# A minibinder against polyol:NADP oxidoreductase

The target was a polyol:NADP oxidoreductase from Bacteroidota, possibly a single domain of the enzyme. Its binding site combined exposed strand edges with a neighbouring helical surface.

Target sequence: MQKSFYLNQENLSLLPANVIRPTYNRNDITTTIVHIGVSNFHRSHQAYYTNELMNKYGFTDCGICGIDLLDSDRKIYSILKDQDGLYTLITKQPNGVNRIKIIGSIVEYFFAPENPVAVIEKMATQHTSHHLNHRRRWISPQ

Starting binder, 66 residues: MKIKKLTFEELKKLWEDIAKEIHEEAEKNGTEVYIGDELKVEIKNGKVKLTFKDPESPFDEEEIEF

Here is the predicted structure of the unmutated complex.
Amino acid sequence: MQKSFYLNQENLSLLPANVIRPTYNRNDITTTIVHIGVSNFHRSHQAYYTNELMNKYGFTDCGICGIDLLDSDRKIYSILKDQDGLYTLITKQPNGVNRIKIIGSIVEYFFAPENPVAVIEKMATQHTSHHLNHRRRWISPQ
Amino acid sequence: MKIKKLTFEELKKLWEDIAKEIHEEAEKNGTEVYIGDELKVEIKNGKVKLTFKDPESPFDEEEIEF
């Protein structure tokens, strides 16, 4: 049997057992955080940390609504949106073993050029929090 | 109703605590963390191939096979 697909919420169960996936049910997650700028820094920090908290403690009301405002974000937005906000984080060990983790903490995701009404409505709710951070990466290899 | 609503201050403290654990573990084990982002999965004859693609650099991709 042969099949090929891109990651999304529906096909998480098809991944090999050694891929770590969310232990929480993303359908039970409500958004409390509105984050402007779903950057590499956000995905390697706040979104990653939130995913780990949900895996470890089972919180259900700390989901992230990501919002991208700039046309320059269109490519990353399209790819991550097609994955239902899921993305991969890879840890590389000195012995060459890779650990693959699916991050699912971004449960809503909007793009202002595509859907400005949804962005305005979401920002008008009491999901108040944002961190625009100019830092590019969590830890750079030297 | 077993789930409490977190205040933002509680969430920030939890982020700080778990970030510290993650950083300490990474330093202890000498691990590096990368964002792989887009994931393509291919299943053929019971074998699974995972392709990770950085959407900001379409020529930088990695493959893992099982």
């Amino acid at each position: 049997m042969q099949k090929s697909f891109y990651l999304n919420q529906e096909n998480l169960s098809l991944l090999p057992a050694n891929v770590i996936r969310p232990t929480y049910n993303r359908n039970d997650i409500t958004t409390t955080i509105v984050h402007i700028g779903v950057s590499n820094f956000h995905r390697s920090h706040q979104a990653y940390y939130t995913n780990e908290l949900m895996n470890k403690y089972g919180f259900t009301d700390c989901g992230i609504c990501g919002i991208d405002l700039l046309d320059s974000d269109r490519k990353i937005y399209s790819i991550l949106k097609d994955q239902d906000g899921l993305y991969t984080l890879i840890t590389k060990q000195p012995n060459g073993v890779n650990r693959i983790k699916i991050i699912g903490s971004i449960v809503e995701y909007f793009f202002a050029p595509e859907n400005p009404v949804a962005v305005i409505e979401k920002m008008a709710t009491q999901h108040t929090s944002h961190h625009l951070n100019h830092r590019r990466r969590w830890i750079s290899p030297q | 109703m077993k789930i409490k609503k977190l205040t933002f201050e509680e969430l920030k403290k939890l982020w700080e605590d778990i970030a510290k654990e993650i950083h300490e573990e990474a330093e202890k084990n000498g691990t590096e963390v990368y964002i792989g982002d887009e994931l393509k999965v291919e299943i053929k004859n019971g074998k699974v191939k995972l392709t990770f693609k950085d959407p900001e650099s379409p020529f930088d991709e990695e493959e893992i096979e099982f």

No binder described here was made or assayed, and all structures and binding effects were predicted.

The binder's helix lay along target Tyr48 to Phe59, while its long first strand paired with target Thr88 to Lys92 and Lys3 to Leu7. Each trial applied mutations to the working design, meaning the best binder up to that point, and was compared with it.

## The long strand and its approach from the helix

Trial 1 introduced Val41Glu. Binder Val41 had shared a backbone hydrogen bond with target Phe5 and rested against that residue. The mutation left predicted binding essentially unchanged and was not kept. Glutamate preserved both interactions, probably because strand pairing runs through the backbone and its methylene groups could still lie against the ring.

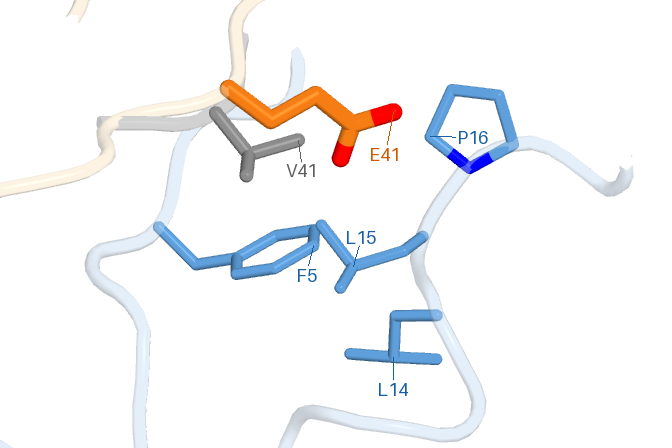
Binder Val41Glu, with the old side chain in gray, the new one in orange, and target Phe5, Leu15 and Pro16 in blue. In every panel, a dashed line is a polar contact in that particular model; the text goes by what most predictions agree on, which may be fewer bonds.

Trial 2 made Glu32Trp, where the binder's glutamate had paired with the backbone of target Lys92 and contacted Pro141. The variant showed about the same computed binding and was set aside. Tryptophan retained the pairing but lost the proline contact, and its large ring apparently found no surface to cover.

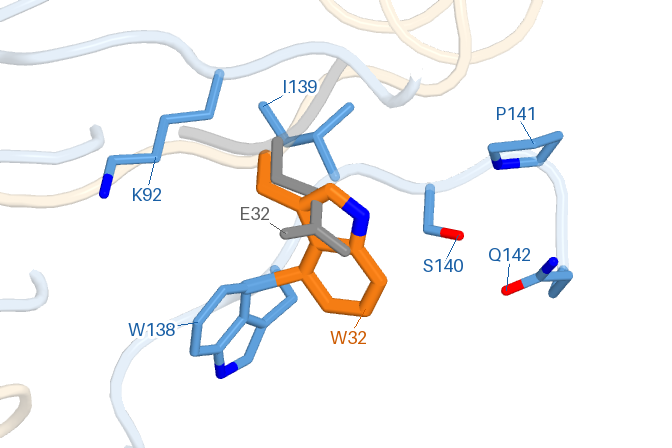
Binder Glu32Trp with target Lys92, Trp138 and Pro141.

Trial 3 combined Gly30Tyr/Leu39Tyr. Binder Gly30, in the loop before the strand, had grazed target Lys92 and Pro94. Binder Leu39 had nestled against target Leu7 and Thr88, with backbone hydrogen bonds to Leu7 and Gln83. The variant was predicted to bind far worse and was dropped. It could not be placed reliably on the target, so its contacts were unknown. Tyrosine may have crowded the leucine's space or strained the glycine loop, but the effects could not be separated.

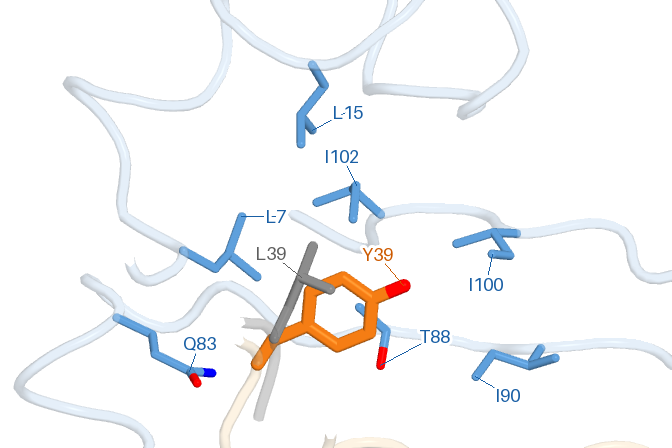
Binder Leu39Tyr among target Leu7, Gln83, Thr88 and Ile90.

Trial 4 applied Gly30Asn/Glu32Arg to the same loop glycine and to the glutamate beside target Lys92 and Pro141. So mutated, the binder was expected to bind about as strongly, and the working design stood. Asparagine settled against target Pro94, arginine kept the backbone pairing, and binder Ile64 lost contact with target Asn98. The tolerated charge reversal suggested that charge mattered little at position 32.

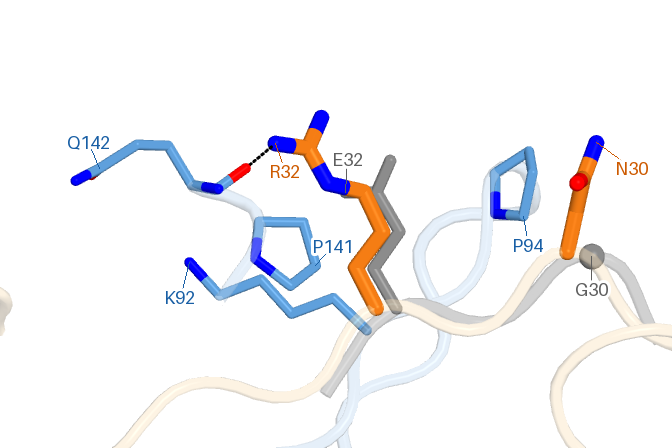
Binder Gly30Asn/Glu32Arg near target Lys92, Pro94 and Pro141.

Trial 5, Glu32Tyr, again replaced the glutamate paired with target Lys92. The mutation made no appreciable difference to modelled binding and was not adopted. Tyrosine held the backbone bond and also leaned on the lysine. Since glutamate, tryptophan, arginine and tyrosine fared alike, this position seemed to contribute mainly through its backbone.

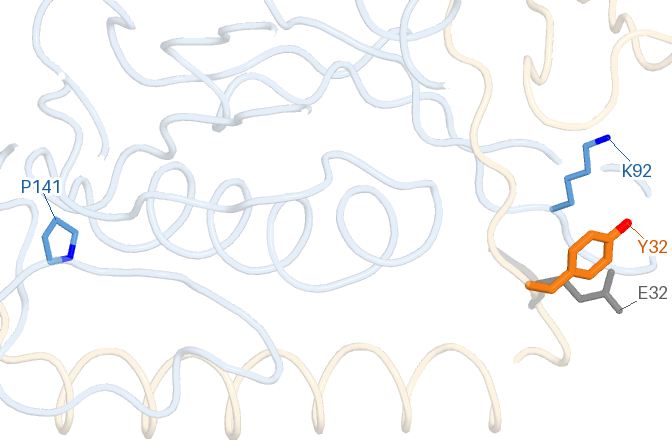
Binder Glu32Tyr beside target Lys92 and Pro141.

Trial 6 paired Ile22Asn/Val33Leu. On the binder's helix, Ile22 had touched target Tyr48, Tyr49, Glu52 and Trp138, while Val33 on its strand had touched target Leu89 and Trp138. The variant showed similar predicted binding and was not carried forward. Asparagine retained only Tyr48, and leucine spanned Tyr48 and Leu89. The longer strand residue may have made up for some of the lost helix packing.

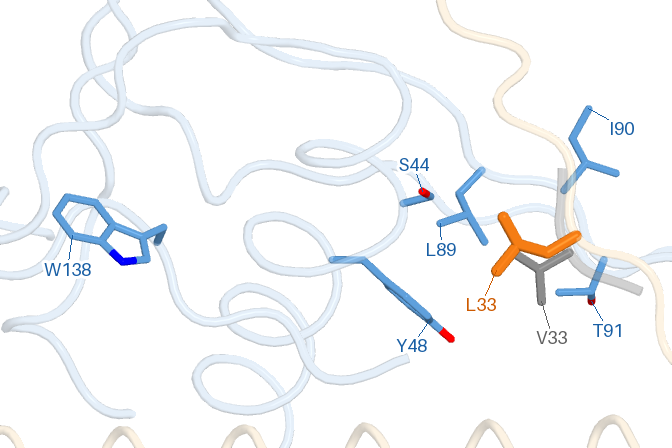
Binder Val33Leu with target Tyr48, Leu89 and Trp138.

## The helix face and the adjoining sheet

Trial 7 introduced Leu14Tyr in the binder's helix, where leucine had lain against target Leu53 and Phe59. The variant was predicted to bind better and became the working design. Tyrosine kept those neighbours and reached target Tyr57, while binder Trp15 gained contact with target Leu132. An aromatic ring probably covered this hydrophobic, ring-rich patch more fully than leucine could.

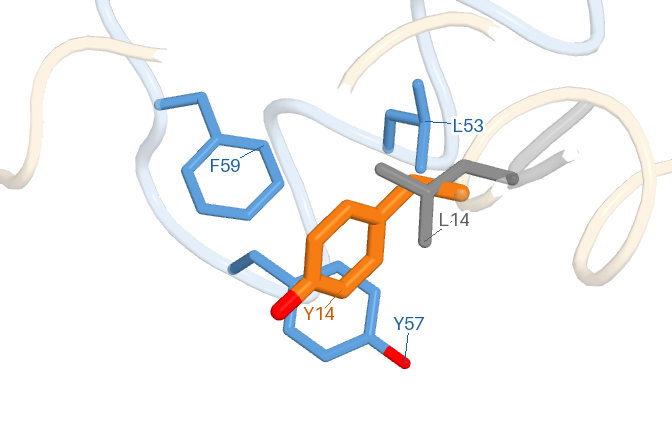
Binder Leu14Tyr with target Leu53, Tyr57 and Phe59.

Trial 8 made Glu21Asp/Glu38Asp/Phe52Glu. Binder Glu21 had formed a salt bridge with target Lys56, Glu38 had contacted target Tyr6 and Ile79, and Phe52, on the second strand, had covered target Ile90 and Ile100. With these mutations the binder was expected to bind less strongly, and they were discarded. The shorter aspartates gave up the salt bridge and the Tyr6 contact, and the new Glu52 had no stable hold on the target. Both reduced reach and a charge facing hydrophobic residues were plausible causes.

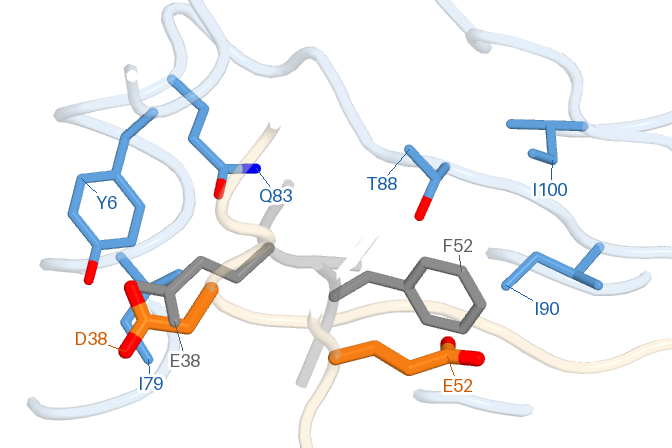
Binder Glu38Asp/Phe52Glu with target Tyr6, Ile79, Ile90 and Ile100.

Trial 9 was Trp15Gly. This binder tryptophan had contacted target Gln46, Tyr49, Leu53, Leu132 and His134 and hydrogen-bonded to Thr50. The mutation weakened predicted binding and was rejected. Glycine only brushed Leu53. Removing the ring probably left a gap in the interface, and glycine may also have loosened the helix.

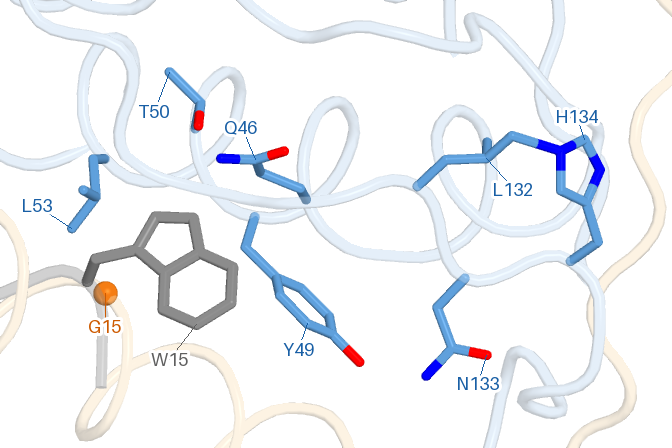
Binder Trp15Gly among target Gln46, Tyr49, Thr50 and Leu53.

## The middle of the sheet and its neighbours

Trial 10 combined Gly36Tyr/Pro58Leu. Binder Gly36 had paired with the backbone of target Thr88, whereas Pro58 sat in a binder loop with no lasting target contact. The variant showed better computed binding and became the working design. Tyrosine maintained the pairing and lay against target Ile90, while Leu58 stayed unengaged. Nearby, binder Asp37 gained contact with target Leu80 but lost its backbone bonds to Thr88. Tyrosine was the likelier contributor, since it added packing and suits a strand better than glycine, but neither mutation was tried alone.

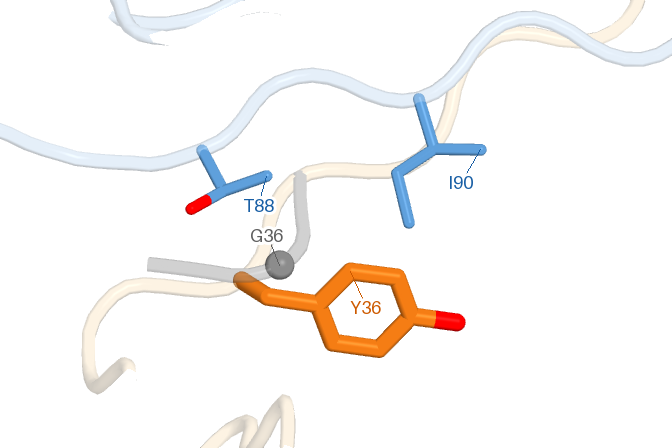
Binder Gly36Tyr beside target Thr88 and Ile90.

Trial 11 made Ile35Val, where the binder's isoleucine had sat among target Asn40, Arg43, Ser44, Tyr87 and Leu89. The variant was modelled to bind about equally, so isoleucine stayed. Valine kept all those partners except Asn40, suggesting that a smaller branched side chain filled the site adequately.

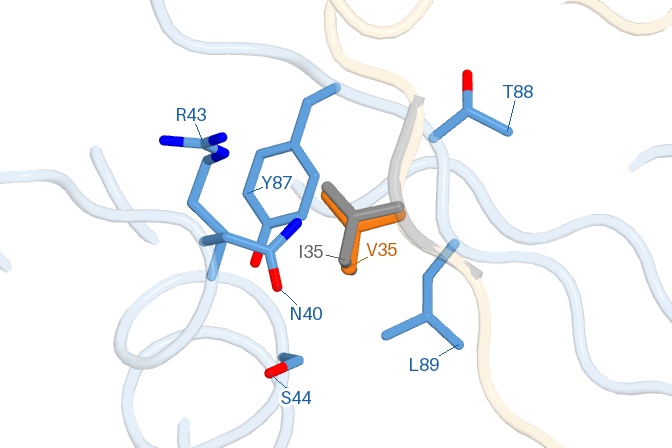
Binder Ile35Val among target Asn40, Arg43, Ser44, Tyr87 and Leu89.

Trial 12 introduced Glu38His/Val41Asn/Leu50Phe. Binder Glu38 had touched target Tyr6 and Ile79, Val41 had paired with target Phe5, and Leu50 had rested on target Pro16. Carrying these mutations, the binder was expected to bind far less strongly, and the working design stood. Histidine retained only Tyr6, asparagine kept Phe5 and added target Leu15, and phenylalanine shifted to target Val19 and Ile100. Binder Phe52 lost Ile100, and binder Asp37 lost its links to target Leu80 and Gln83. The new ring may have displaced Phe52, though the contacts did not clearly explain so large a drop or single out a mutation.

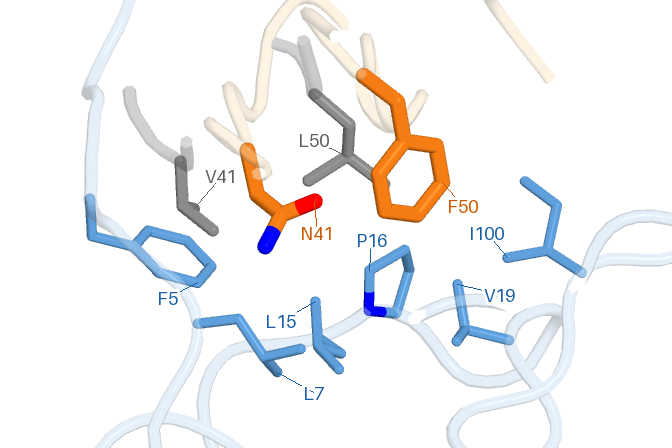
Binder Val41Asn/Leu50Phe with target Phe5, Leu15, Pro16, Val19 and Ile100.

## The rim of the interface and the helix face

Trial 13 applied Tyr14Phe/Glu38Ser/Glu42Asp. Binder Tyr14 had covered target Leu53, Tyr57 and Phe59, Glu38 had met target Tyr6 and Ile79, and Glu42 had skimmed target Lys3 and Ser4. The mutations left predicted binding about level and were not kept. Phenylalanine preserved the tyrosine's contacts, serine made only glancing ones, and aspartate hydrogen-bonded to Ser4. This suggested that the ring at position 14 mattered more than its hydroxyl.

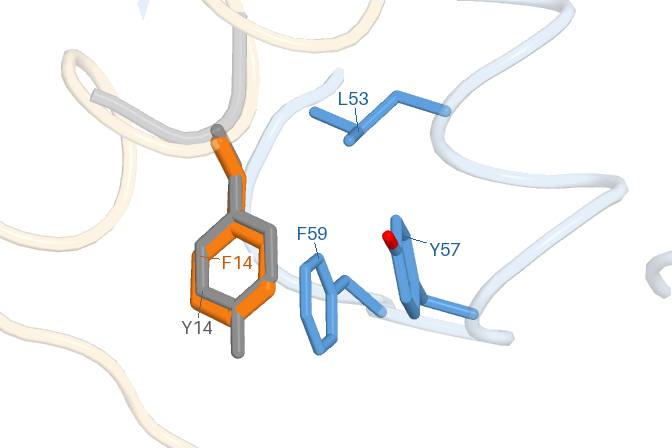
Binder Tyr14Phe with target Leu53, Tyr57 and Phe59.

Trial 14 made Lys4Ser/Pro55Glu/Glu62Leu. Binder Lys4 had lacked a regular target partner, Pro55 had contacted target Ile76 and Ile79 from a loop, and Glu62 had just reached target Lys92. The variant showed better predicted binding and became the working design. Glu55 lay along target Lys75 and Ile79 and formed a salt bridge with the lysine, while Ser4 remained free and Leu62 only grazed target Ile90. The new charge pair was the most plausible reason, although it was not isolated.

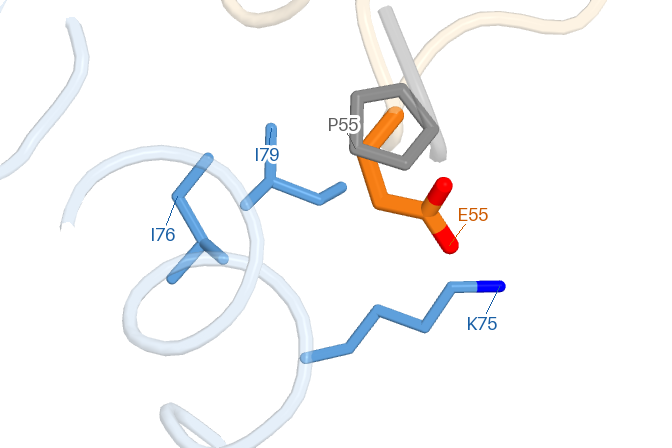
Binder Pro55Glu beside target Lys75, Ile76 and Ile79.

Trial 15 paired Met1Val/Trp15Met. Binder Met1 had lightly touched target Tyr57 and Gly58, and Trp15 by then lay against target Gln46, Tyr49, Thr50 and Leu53. The variant was computed to bind about equally and was set aside. Valine made no sustained contact, but methionine kept all the tryptophan's partners except Gln46. Taken with the glycine result, this implied that position 15 needed hydrophobic bulk, though not necessarily a ring.

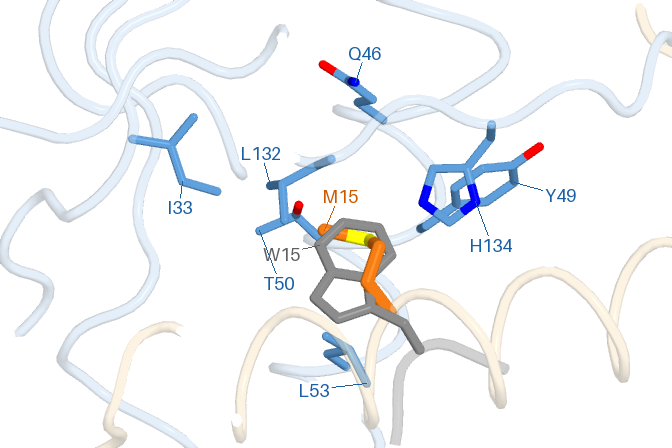
Binder Trp15Met among target Gln46, Tyr49, Thr50 and Leu53.

Trial 16 combined Thr7Ser/Asp54Asn/Phe66Leu. Binder Thr7 had no settled target contact, Asp54 had brushed target Asn40, and the terminal Phe66 had rested on target Pro16 and Asn18. With these mutations the binder was expected to bind about as strongly, and they were not adopted. None of the new residues engaged the target consistently, so the terminal ring's contacts probably contributed little.

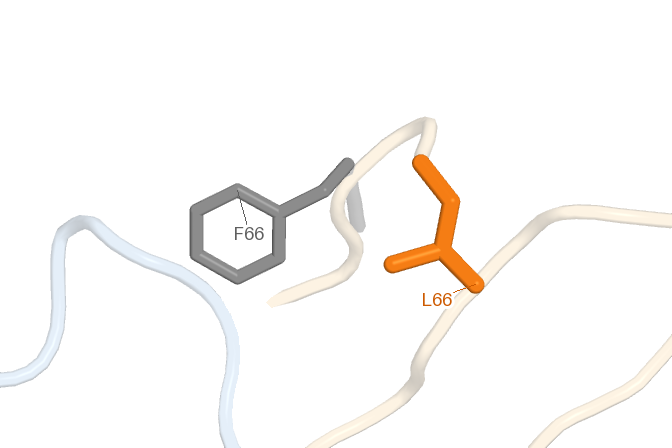
Binder Phe66Leu, with the old binder laid onto the new pose and no target residue near enough to draw.

## The whole interface

The best design came from trial 14 and carried Lys4Ser/Leu14Tyr/Gly36Tyr/Pro55Glu/Pro58Leu/Glu62Leu. It was predicted to bind far better than the starting binder, with a confidently modelled interface.

Final binder: MKISKLTFEELKKYWEDIAKEIHEEAEKNGTEVYIYDELKVEIKNGKVKLTFKDEESLFDELEIEF

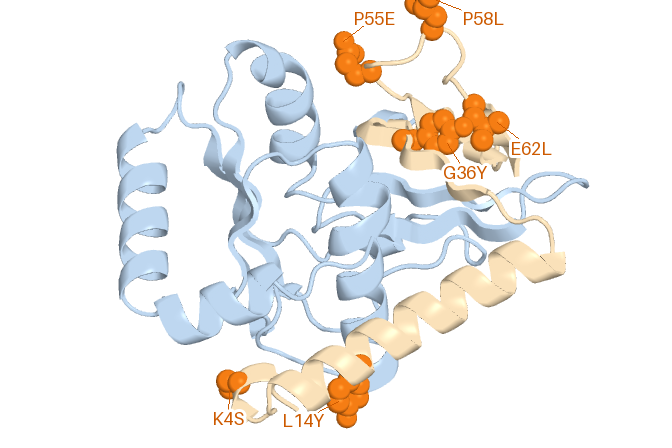
The final complex, with the target in pale blue, the binder in pale orange and side chains that differ from the start as orange spheres.

The predictions favored a binder whose long strand paired with both target strand edges while its helix covered the hydrophobic surface around target Tyr49 and Leu53. On the helix, they favored an aromatic ring at position 14 and a large hydrophobic residue, tryptophan or methionine, at 15. On the strand, isoleucine or valine served at 35, and position 32 accepted every side chain tried. Tyrosine at 36 against target Ile90 and glutamate at 55 opposite target Lys75 both belonged to improved designs, though each arrived with other mutations.

The clearest thing to avoid was stripping the side chain from binder position 15. The combined mutations that lowered predicted binding argued, less specifically, against tyrosines at 30 and 39 and against changing 38, 41 and 50 together to histidine, asparagine and phenylalanine. With the same caution, the predictions favored keeping leucines at 39 and 50, a glutamate at 21 long enough to reach target Lys56, and a hydrophobic residue at 52 over target Ile90 and Ile100.